Designing a minibinder for a strand edge and a charged helix

A strand edge offers backbone groups that need hydrogen-bond partners, while a neighbouring helix mixes greasy side chains with charged ones. A binder must pair with the strand and cover the greasy patch without stranding those charges away from water. This is the problem that the ribosome hibernation promoting factor of Verrucomicrobiota poses for a 74-residue minibinder. Every structure and every effect on binding here is a computed prediction, not a measurement.

Target sequence: MKLILSTHNVTLTKAIEDHILSRIDKLEHFDRFAINARVTLEHDHTKVTERAFSCSIRLAVPGPDLFAEDSESDLYAAIDVVSKKIEQQIRKRHNKYKARKHTEASSSKRKRQEAGI

Starting binder: GFEVRLEGDYVTVEYRPRPGDPKPPLLTAIFRINPDGTLDADKLEMDYNKVKKNLAKLREKAVEIAEEFVKLIQ

This is the structural model for those sequences.
């Protein structure tokens, strides 16, 4: 998996780096098909204090990208919220894949029966 | 090894385990040069599975190389 980490007005400390890597490891464990992860961290002094820190994560997976973003008063909080949103999308994608696989099997059976008429 | 270059207001540091390897770098750190000569981390690209155990060391070394490079060109 390729990881791209971009920062804007945020000093990338070892503590922040370790926090992000821990979350990326967890996401990779949940979905082994991720090709790229793009993480953006920003501190925007023009925002209200409650929304001054933002995180976004885009996971490139087979099919549409998974994307989440959040702004908080604390950068670690923003990272945690976004990571949880991405985890929820991974679970939803997994359930959709299982449902599609079942539907495709049923549809293929029905199409062969119709053609056999 | 590490390689460093200047592209406009950006310093790029690339890491390859073997010099001259045609494969993409395992890590690329890009820094923006501020008007006062300080550096801001702009982007960090990596092959995560290959570098994750050594990432802290590689990033710290890339910062040192970029800072030394900027001092030499100013």
């Amino acid at each position: 998996m390729k990881l791209i980490l971009s920062t804007h007005n945020v000093t990338l400390t070892k503590a922040i780096e370790d926090h992000i890597l821990s979350r990326i490891d967890k996401l990779e464990h949940f979905d082994r098909f991720a090709i790229n992860a793009r993480v953006t961290l920003e501190h925007d002094h023009t925002k209200v204090t409650e929304r001054a820190f933002s995180c976004s994560i885009r996971l490139a997976v087979p099919g549409p990208d998974l994307f989440a973003e959040d702004s908080e008063s604390d950068l670690y909080a923003a990272i945690d919220v976004v990571s949880k949103k991405i985890e929820q999308q991974i679970r939803k994608r997994h359930n959709k894949y299982k449902a599609r696989k079942h539907t495709e099997a049923s549809s293929s059976k029905r199409k062969r029966q119709e053609a056999g008429i | 090894g590490f390689e460093v270059r200047l592209e406009g207001d950006y310093v790029t540091v690339e890491y390859r385990p073997r010099p001259g390897d045609p494969k993409p770098p395992l890590l690329t750190a890009i820094f923006r040069i501020n008007p006062d000569g300080t550096l801001d981390a702009d982007k960090l690209e990596m092959d995560y599975n290959k570098v994750k155990k050594n990432l802290a060391k590689l990033r710290e070394k890339a910062v040192e190389i970029a800072e030394e490079f900027v001092k030499l060109i100013q």

The binder's fourth strand pairs with the target from Leu3 to Thr7, and its first helix lies against the target helix, where binder Tyr48 meets target Leu21, Ile24 and Asp25. Each candidate mutates the best binder so far, called the incumbent.

Problem: What is the net effect on binding of E45D, in the fourth strand?

Solution: No net effect is predicted. Like glutamate, the shorter aspartate forms a salt bridge with target Lys2 and rests on Ile4, so the extra reach seems unnecessary. The incumbent stays.

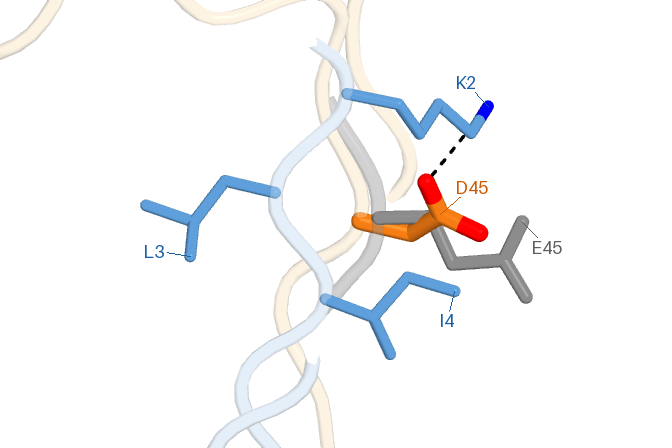
E45D beside target Lys2, Leu3 and Ile4, with the old side chain gray, the new one orange and target residues blue. Only one of the repeated predictions is pictured each time, with dashes for its possible hydrogen bonds; a bond that most other predictions lack is treated as absent in the text.

Problem: Is K43E, on the same strand, affinity-enhancing, affinity-reducing or neutral?

Solution: Affinity-enhancing, by prediction. Lysine only leans on target Ile4. Glutamate keeps that contact and adds a hydrogen bond to target Ser6 and a salt bridge with Arg38, suggesting that negative charge suits this spot. K43E is carried forward.

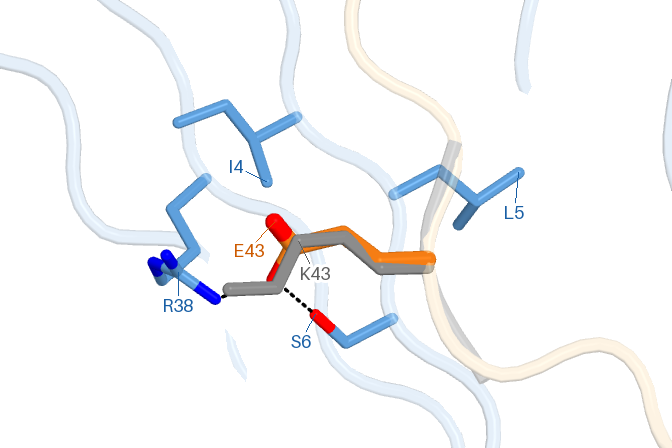
K43E with target Ile4, Ser6 and Arg38.

Problem: Is M46F, late in the fourth strand, an upgrade over the incumbent?

Solution: No, it is modelled as a sideways move. Phenylalanine preserves the backbone bond and packing with target Leu3 and also reaches Leu21. Contacts gained by binder Tyr48 come with hydrogen bonds lost by binder Ala56 and Arg59, perhaps cancelling out. Met46 stays.

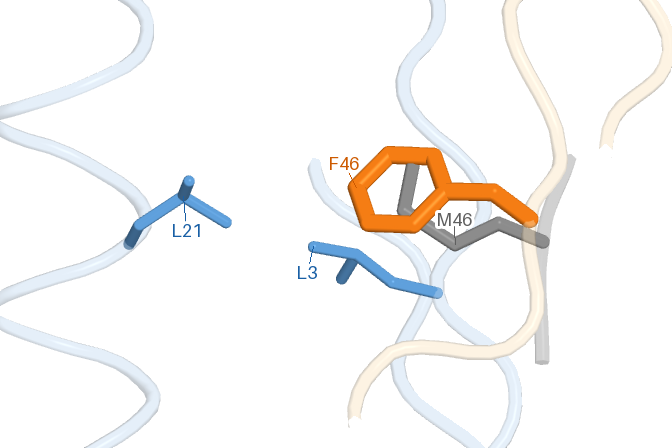
M46F with target Leu3 and Leu21.

Problem: Is L55W, in the binder's first helix, an improvement?

Solution: No, it is a predicted step backward. Both side chains lie against target Glu17 and Leu21, but binder Ala56 loses its backbone hydrogen bond to Glu17. The bulky indole may fit awkwardly, and it is not kept.

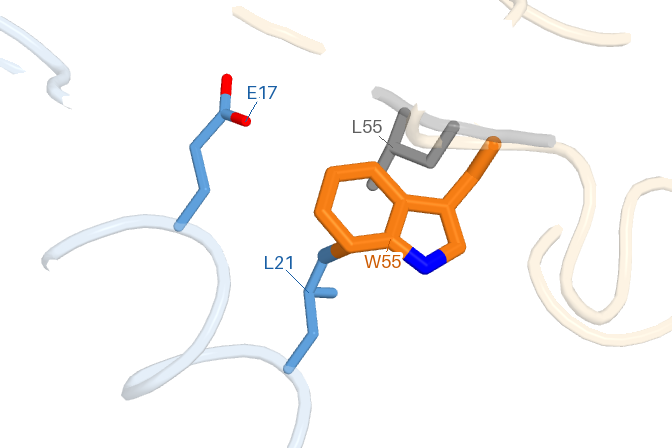
L55W with target Glu17 and Leu21.

Problem: What is the expected effect of D47N, at the end of the fourth strand?

Solution: Essentially none is expected. Acid and amide alike only graze target Met1, so this charge appears to matter little. The incumbent stays.

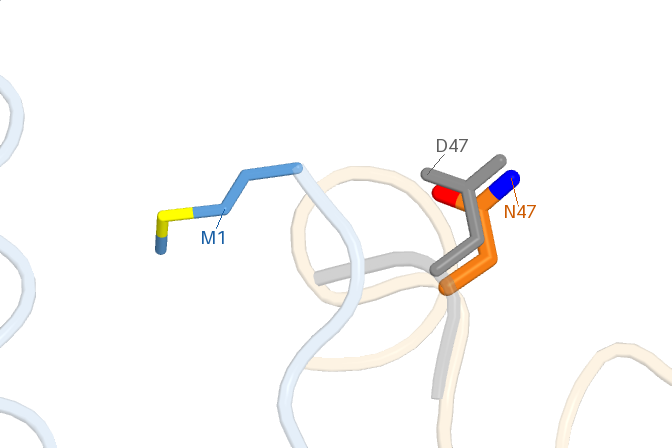
D47N with target Met1.

Problem: What is the net effect of introducing M46I?

Solution: A net loss in predicted binding. Isoleucine keeps the backbone bond and packing with target Leu3, so the contacts do not explain the loss. Branching next to the backbone may fit less well than methionine or phenylalanine does. Met46 stays.

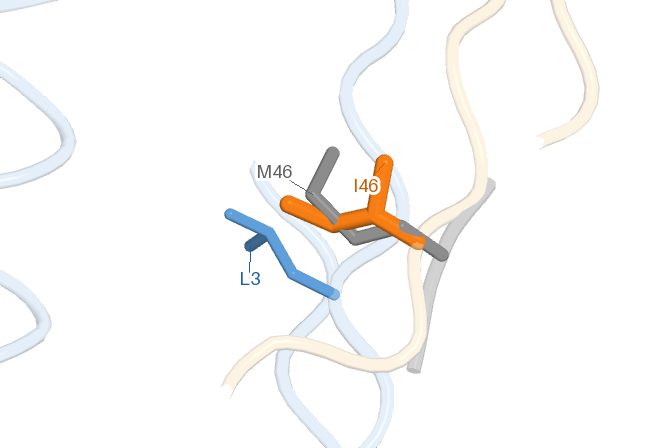
M46I with target Leu3.

Problem: Classify L55R as affinity-enhancing, affinity-reducing or neutral.

Solution: Affinity-reducing, as computed. Arginine still touches target Leu21 but leaves Glu17 and forms a salt bridge with Asp25. Binder Lys52 loses its own bridge to that aspartate, while binder Glu43 and Asn49 lose their links to target Arg38 and Glu28, respectively. The new pairing seems to displace existing ones, and it is dropped.

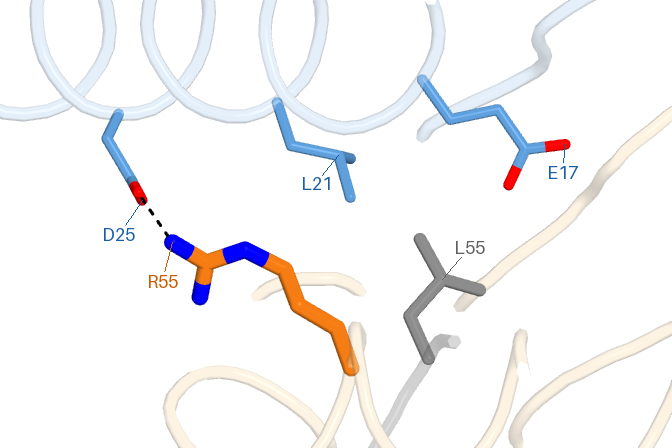
L55R with target Glu17, Leu21 and Asp25.

Problem: Is R59K, further along the binder helix, an upgrade?

Solution: No, the prediction is a sideways move. Lysine retains the salt bridge with target Glu17 but gives up arginine's packing and hydrogen bond with target Leu12. The positive charge is probably what matters most. Arg59 stays.

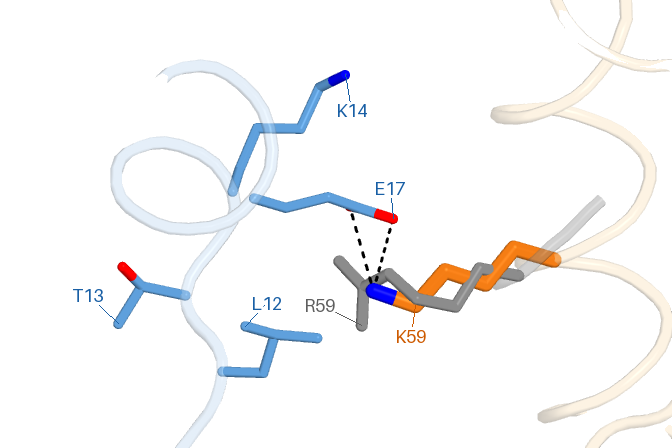
R59K with target Leu12, Lys14 and Glu17.

Problem: Is E43N an improvement over the incumbent?

Solution: No, it is a modelled step backward. Asparagine still hydrogen-bonds to target Ser6, but loses the Ile4 packing and the Arg38 salt bridge. Together with the lysine result, this suggests that the acid itself helps. Glu43 stays.

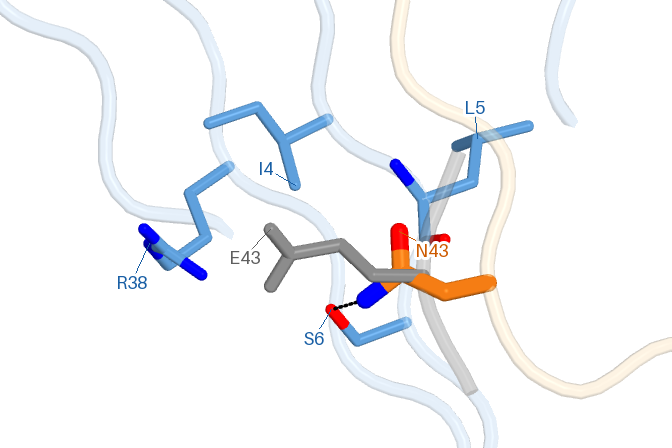
E43N with target Ile4, Ser6 and Arg38.

Problem: What is the expected effect of D42V, in the pairing strand?

Solution: It is expected to enhance binding. Valine keeps the backbone pairing with target Thr7, and its backbone makes a further hydrogen bond to that residue. Valine favors strand geometry more than aspartate does, which may steady the pairing. Although binder Tyr48 sheds some contacts and Lys52 loses its bridge to target Asp25, D42V joins the incumbent.

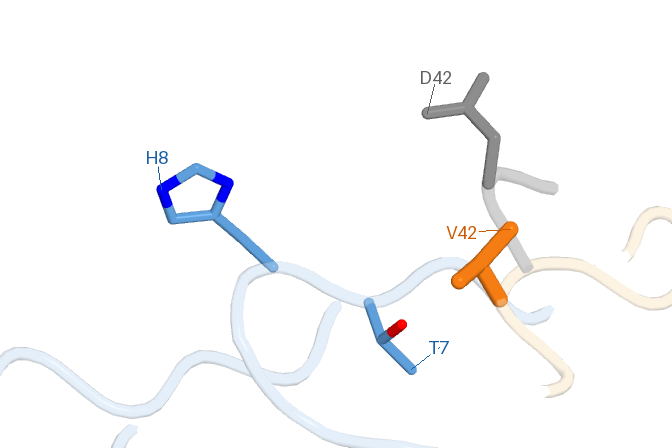
D42V with target Thr7 and His8.

Problem: What is the net effect of D40Y, earlier in that strand?

Solution: A net loss in computed binding. Aspartate hydrogen-bonds to target Thr11. Tyrosine instead spreads over the target loop from Asn9 to Thr11 and bonds to its backbone. The wider contact does not account for the loss, though the small acid may simply suit the loop better. Asp40 stays.

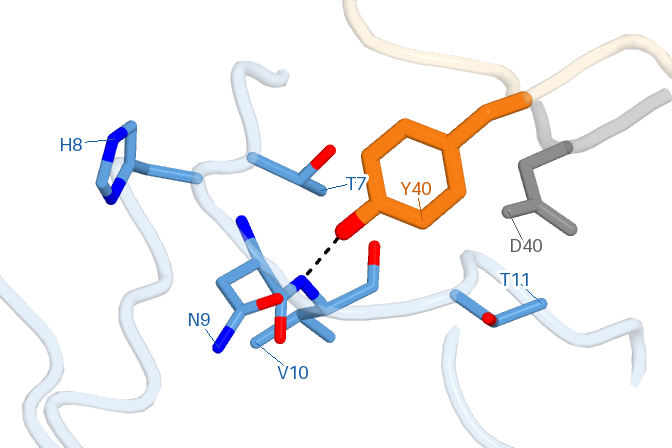
D40Y with target Asn9, Val10 and Thr11.

Problem: Classify M46V as affinity-enhancing, affinity-reducing or neutral.

Solution: Strongly affinity-reducing, by prediction. The backbone bond and packing with target Leu3 survive, leaving no obvious cause. Valine branches like isoleucine and is shorter still, so this position plausibly needs reach without early branching. Met46 stays.

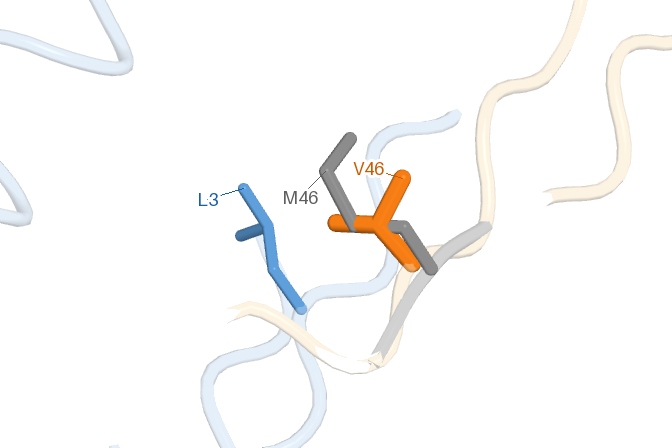
M46V with target Leu3.

Problem: Is D47F an upgrade over the incumbent?

Solution: No, predicted binding is about level. Aspartate only brushes target Met1, whereas phenylalanine settles against Lys2. Acid, amide and aromatic ring fare alike, suggesting a tolerant position. Asp47 stays.

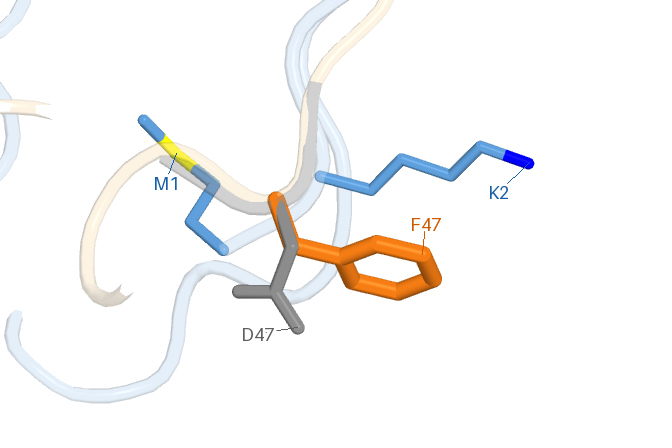
D47F with target Met1 and Lys2.

Problem: Is a candidate combining A29Y in the third strand with A56D in the first helix an improvement?

Solution: Yes, a predicted improvement. Neither alanine holds a consistent contact in the incumbent. Tyr29 now hydrogen-bonds to target Glu17, and Asp56 forms a salt bridge with target Lys14, although it sits near the like charge of Asp18. Other contacts shift too, with binder Arg59 bridging to target Asp18 and binder Met46 reaching target Leu21. The new polar partners may suit the charged helix, but neither mutation can be credited alone. Both are carried forward.

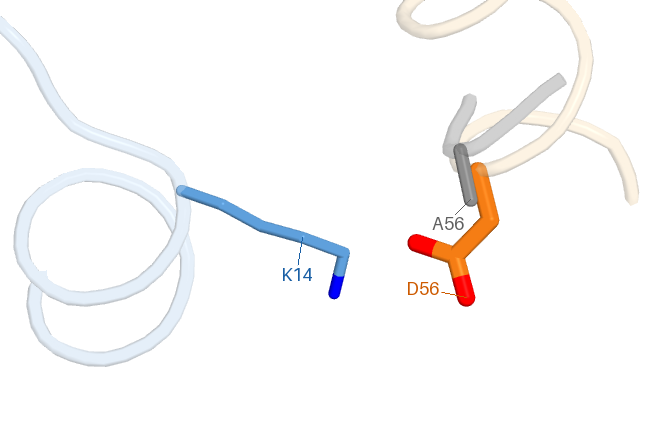
A56D with target Lys14.

Problem: What is the expected effect of A41Y, in the fourth strand?

Solution: It is expected to diminish binding greatly. Alanine nestles against target Leu12 and pairs with its backbone. Tyrosine still touches Leu12 and bonds to target Thr7 and Glu17, but the Leu12 backbone pairing disappears, as does binder Asp40's packing against target Thr11. The ring probably pries strand and loop apart. Ala41 stays.

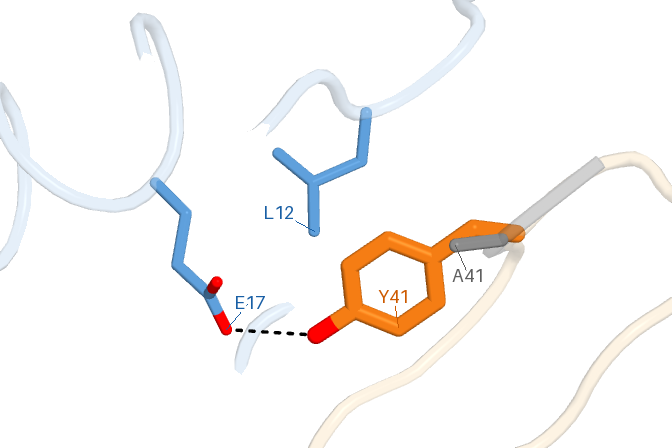
A41Y with target Leu12 and Glu17.

Problem: What is the net effect of R59H?

Solution: A net loss in modelled binding. Arginine bridges to target Glu17 and Asp18. Histidine, shorter and mostly uncharged, offers only a hydrogen bond to Glu17 and packing against target Lys14. Since lysine is tolerated, the missing charge is the likely cause. Arg59 stays.

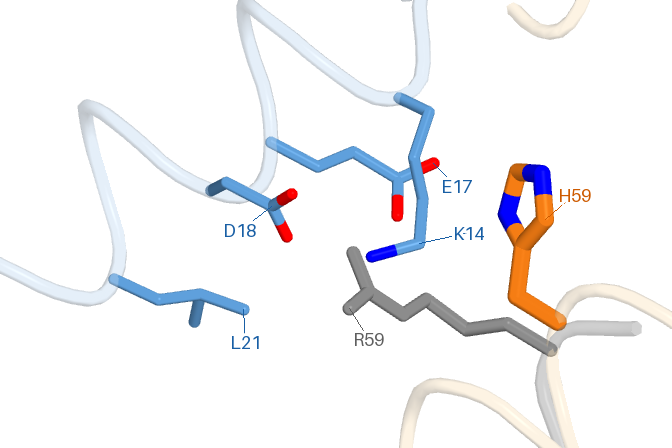
R59H with target Lys14, Glu17 and Asp18.

Problem: Classify L55Y as affinity-enhancing, affinity-reducing or neutral.

Solution: Affinity-enhancing, as computed. Tyrosine retains leucine's contact with target Leu21 and adds a hydrogen bond to Glu17. Binder Tyr29 and Tyr48 gain packing, although Arg59 loses its bridge to target Asp18. A ring with a polar tip may suit this greasy and acidic boundary better than tryptophan or arginine, though those were tested on an earlier incumbent. L55Y is carried forward.

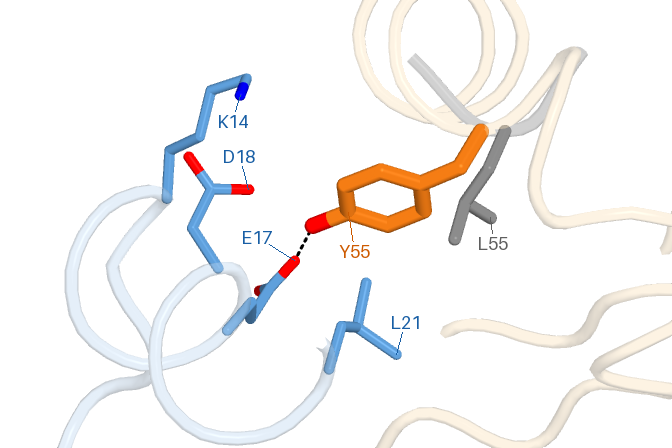
L55Y with target Glu17 and Leu21.

Problem: Is E45Y an upgrade over the incumbent?

Solution: No, it is a predicted sideways move. Tyrosine trades the salt bridge with target Lys2 for packing along that residue, and still covers Ile4. The exchange appears even, and Glu45 stays.

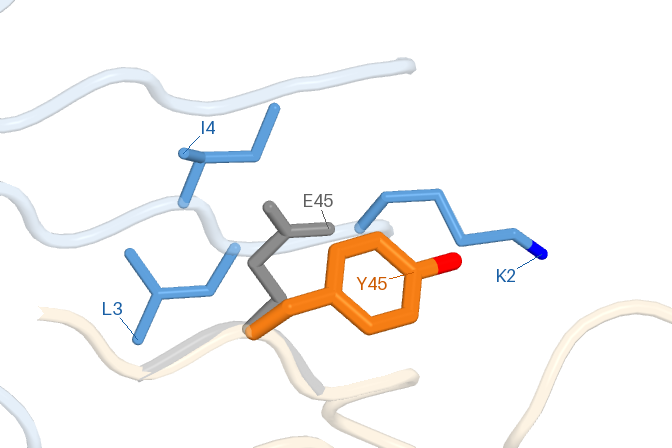
E45Y with target Lys2, Leu3 and Ile4.

The best design overall carries A29Y, D42V, K43E, L55Y and A56D. It is predicted to bind far better than the start, with a confidently modelled interface.

Final binder: GFEVRLEGDYVTVEYRPRPGDPKPPLLTYIFRINPDGTLDAVELEMDYNKVKKNYDKLREKAVEIAEEFVKLIQ

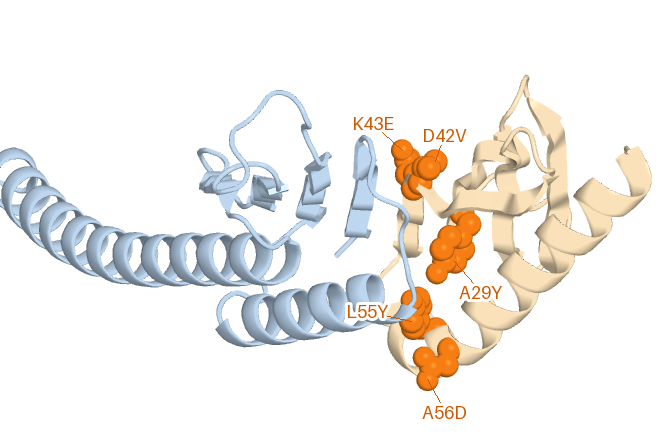
The final complex, with the target pale blue, the binder pale orange and side chains that differ from the start as orange spheres.

Along the target strand and loop, the predictions favor backbone pairing through binder positions 41, 42, 44 and 46. They prefer a small residue at 41, strand-forming valine at 42, acids at 40 and 43, and methionine or phenylalanine at 46. Positions 45 and 47 tolerate the alternatives tried.

Against the target helix, the favored design retains Tyr48, never varied here, over target Leu21 and Ile24, with binder Asn49 and Lys52 meeting nearby acids. The predictions also favor tyrosine at 55, a positive charge at 59, and Tyr29 together with Asp56. They argue against tyrosine at 40 or 41, isoleucine or valine at 46, tryptophan or arginine at 55, and histidine at 59, even where these make new contacts.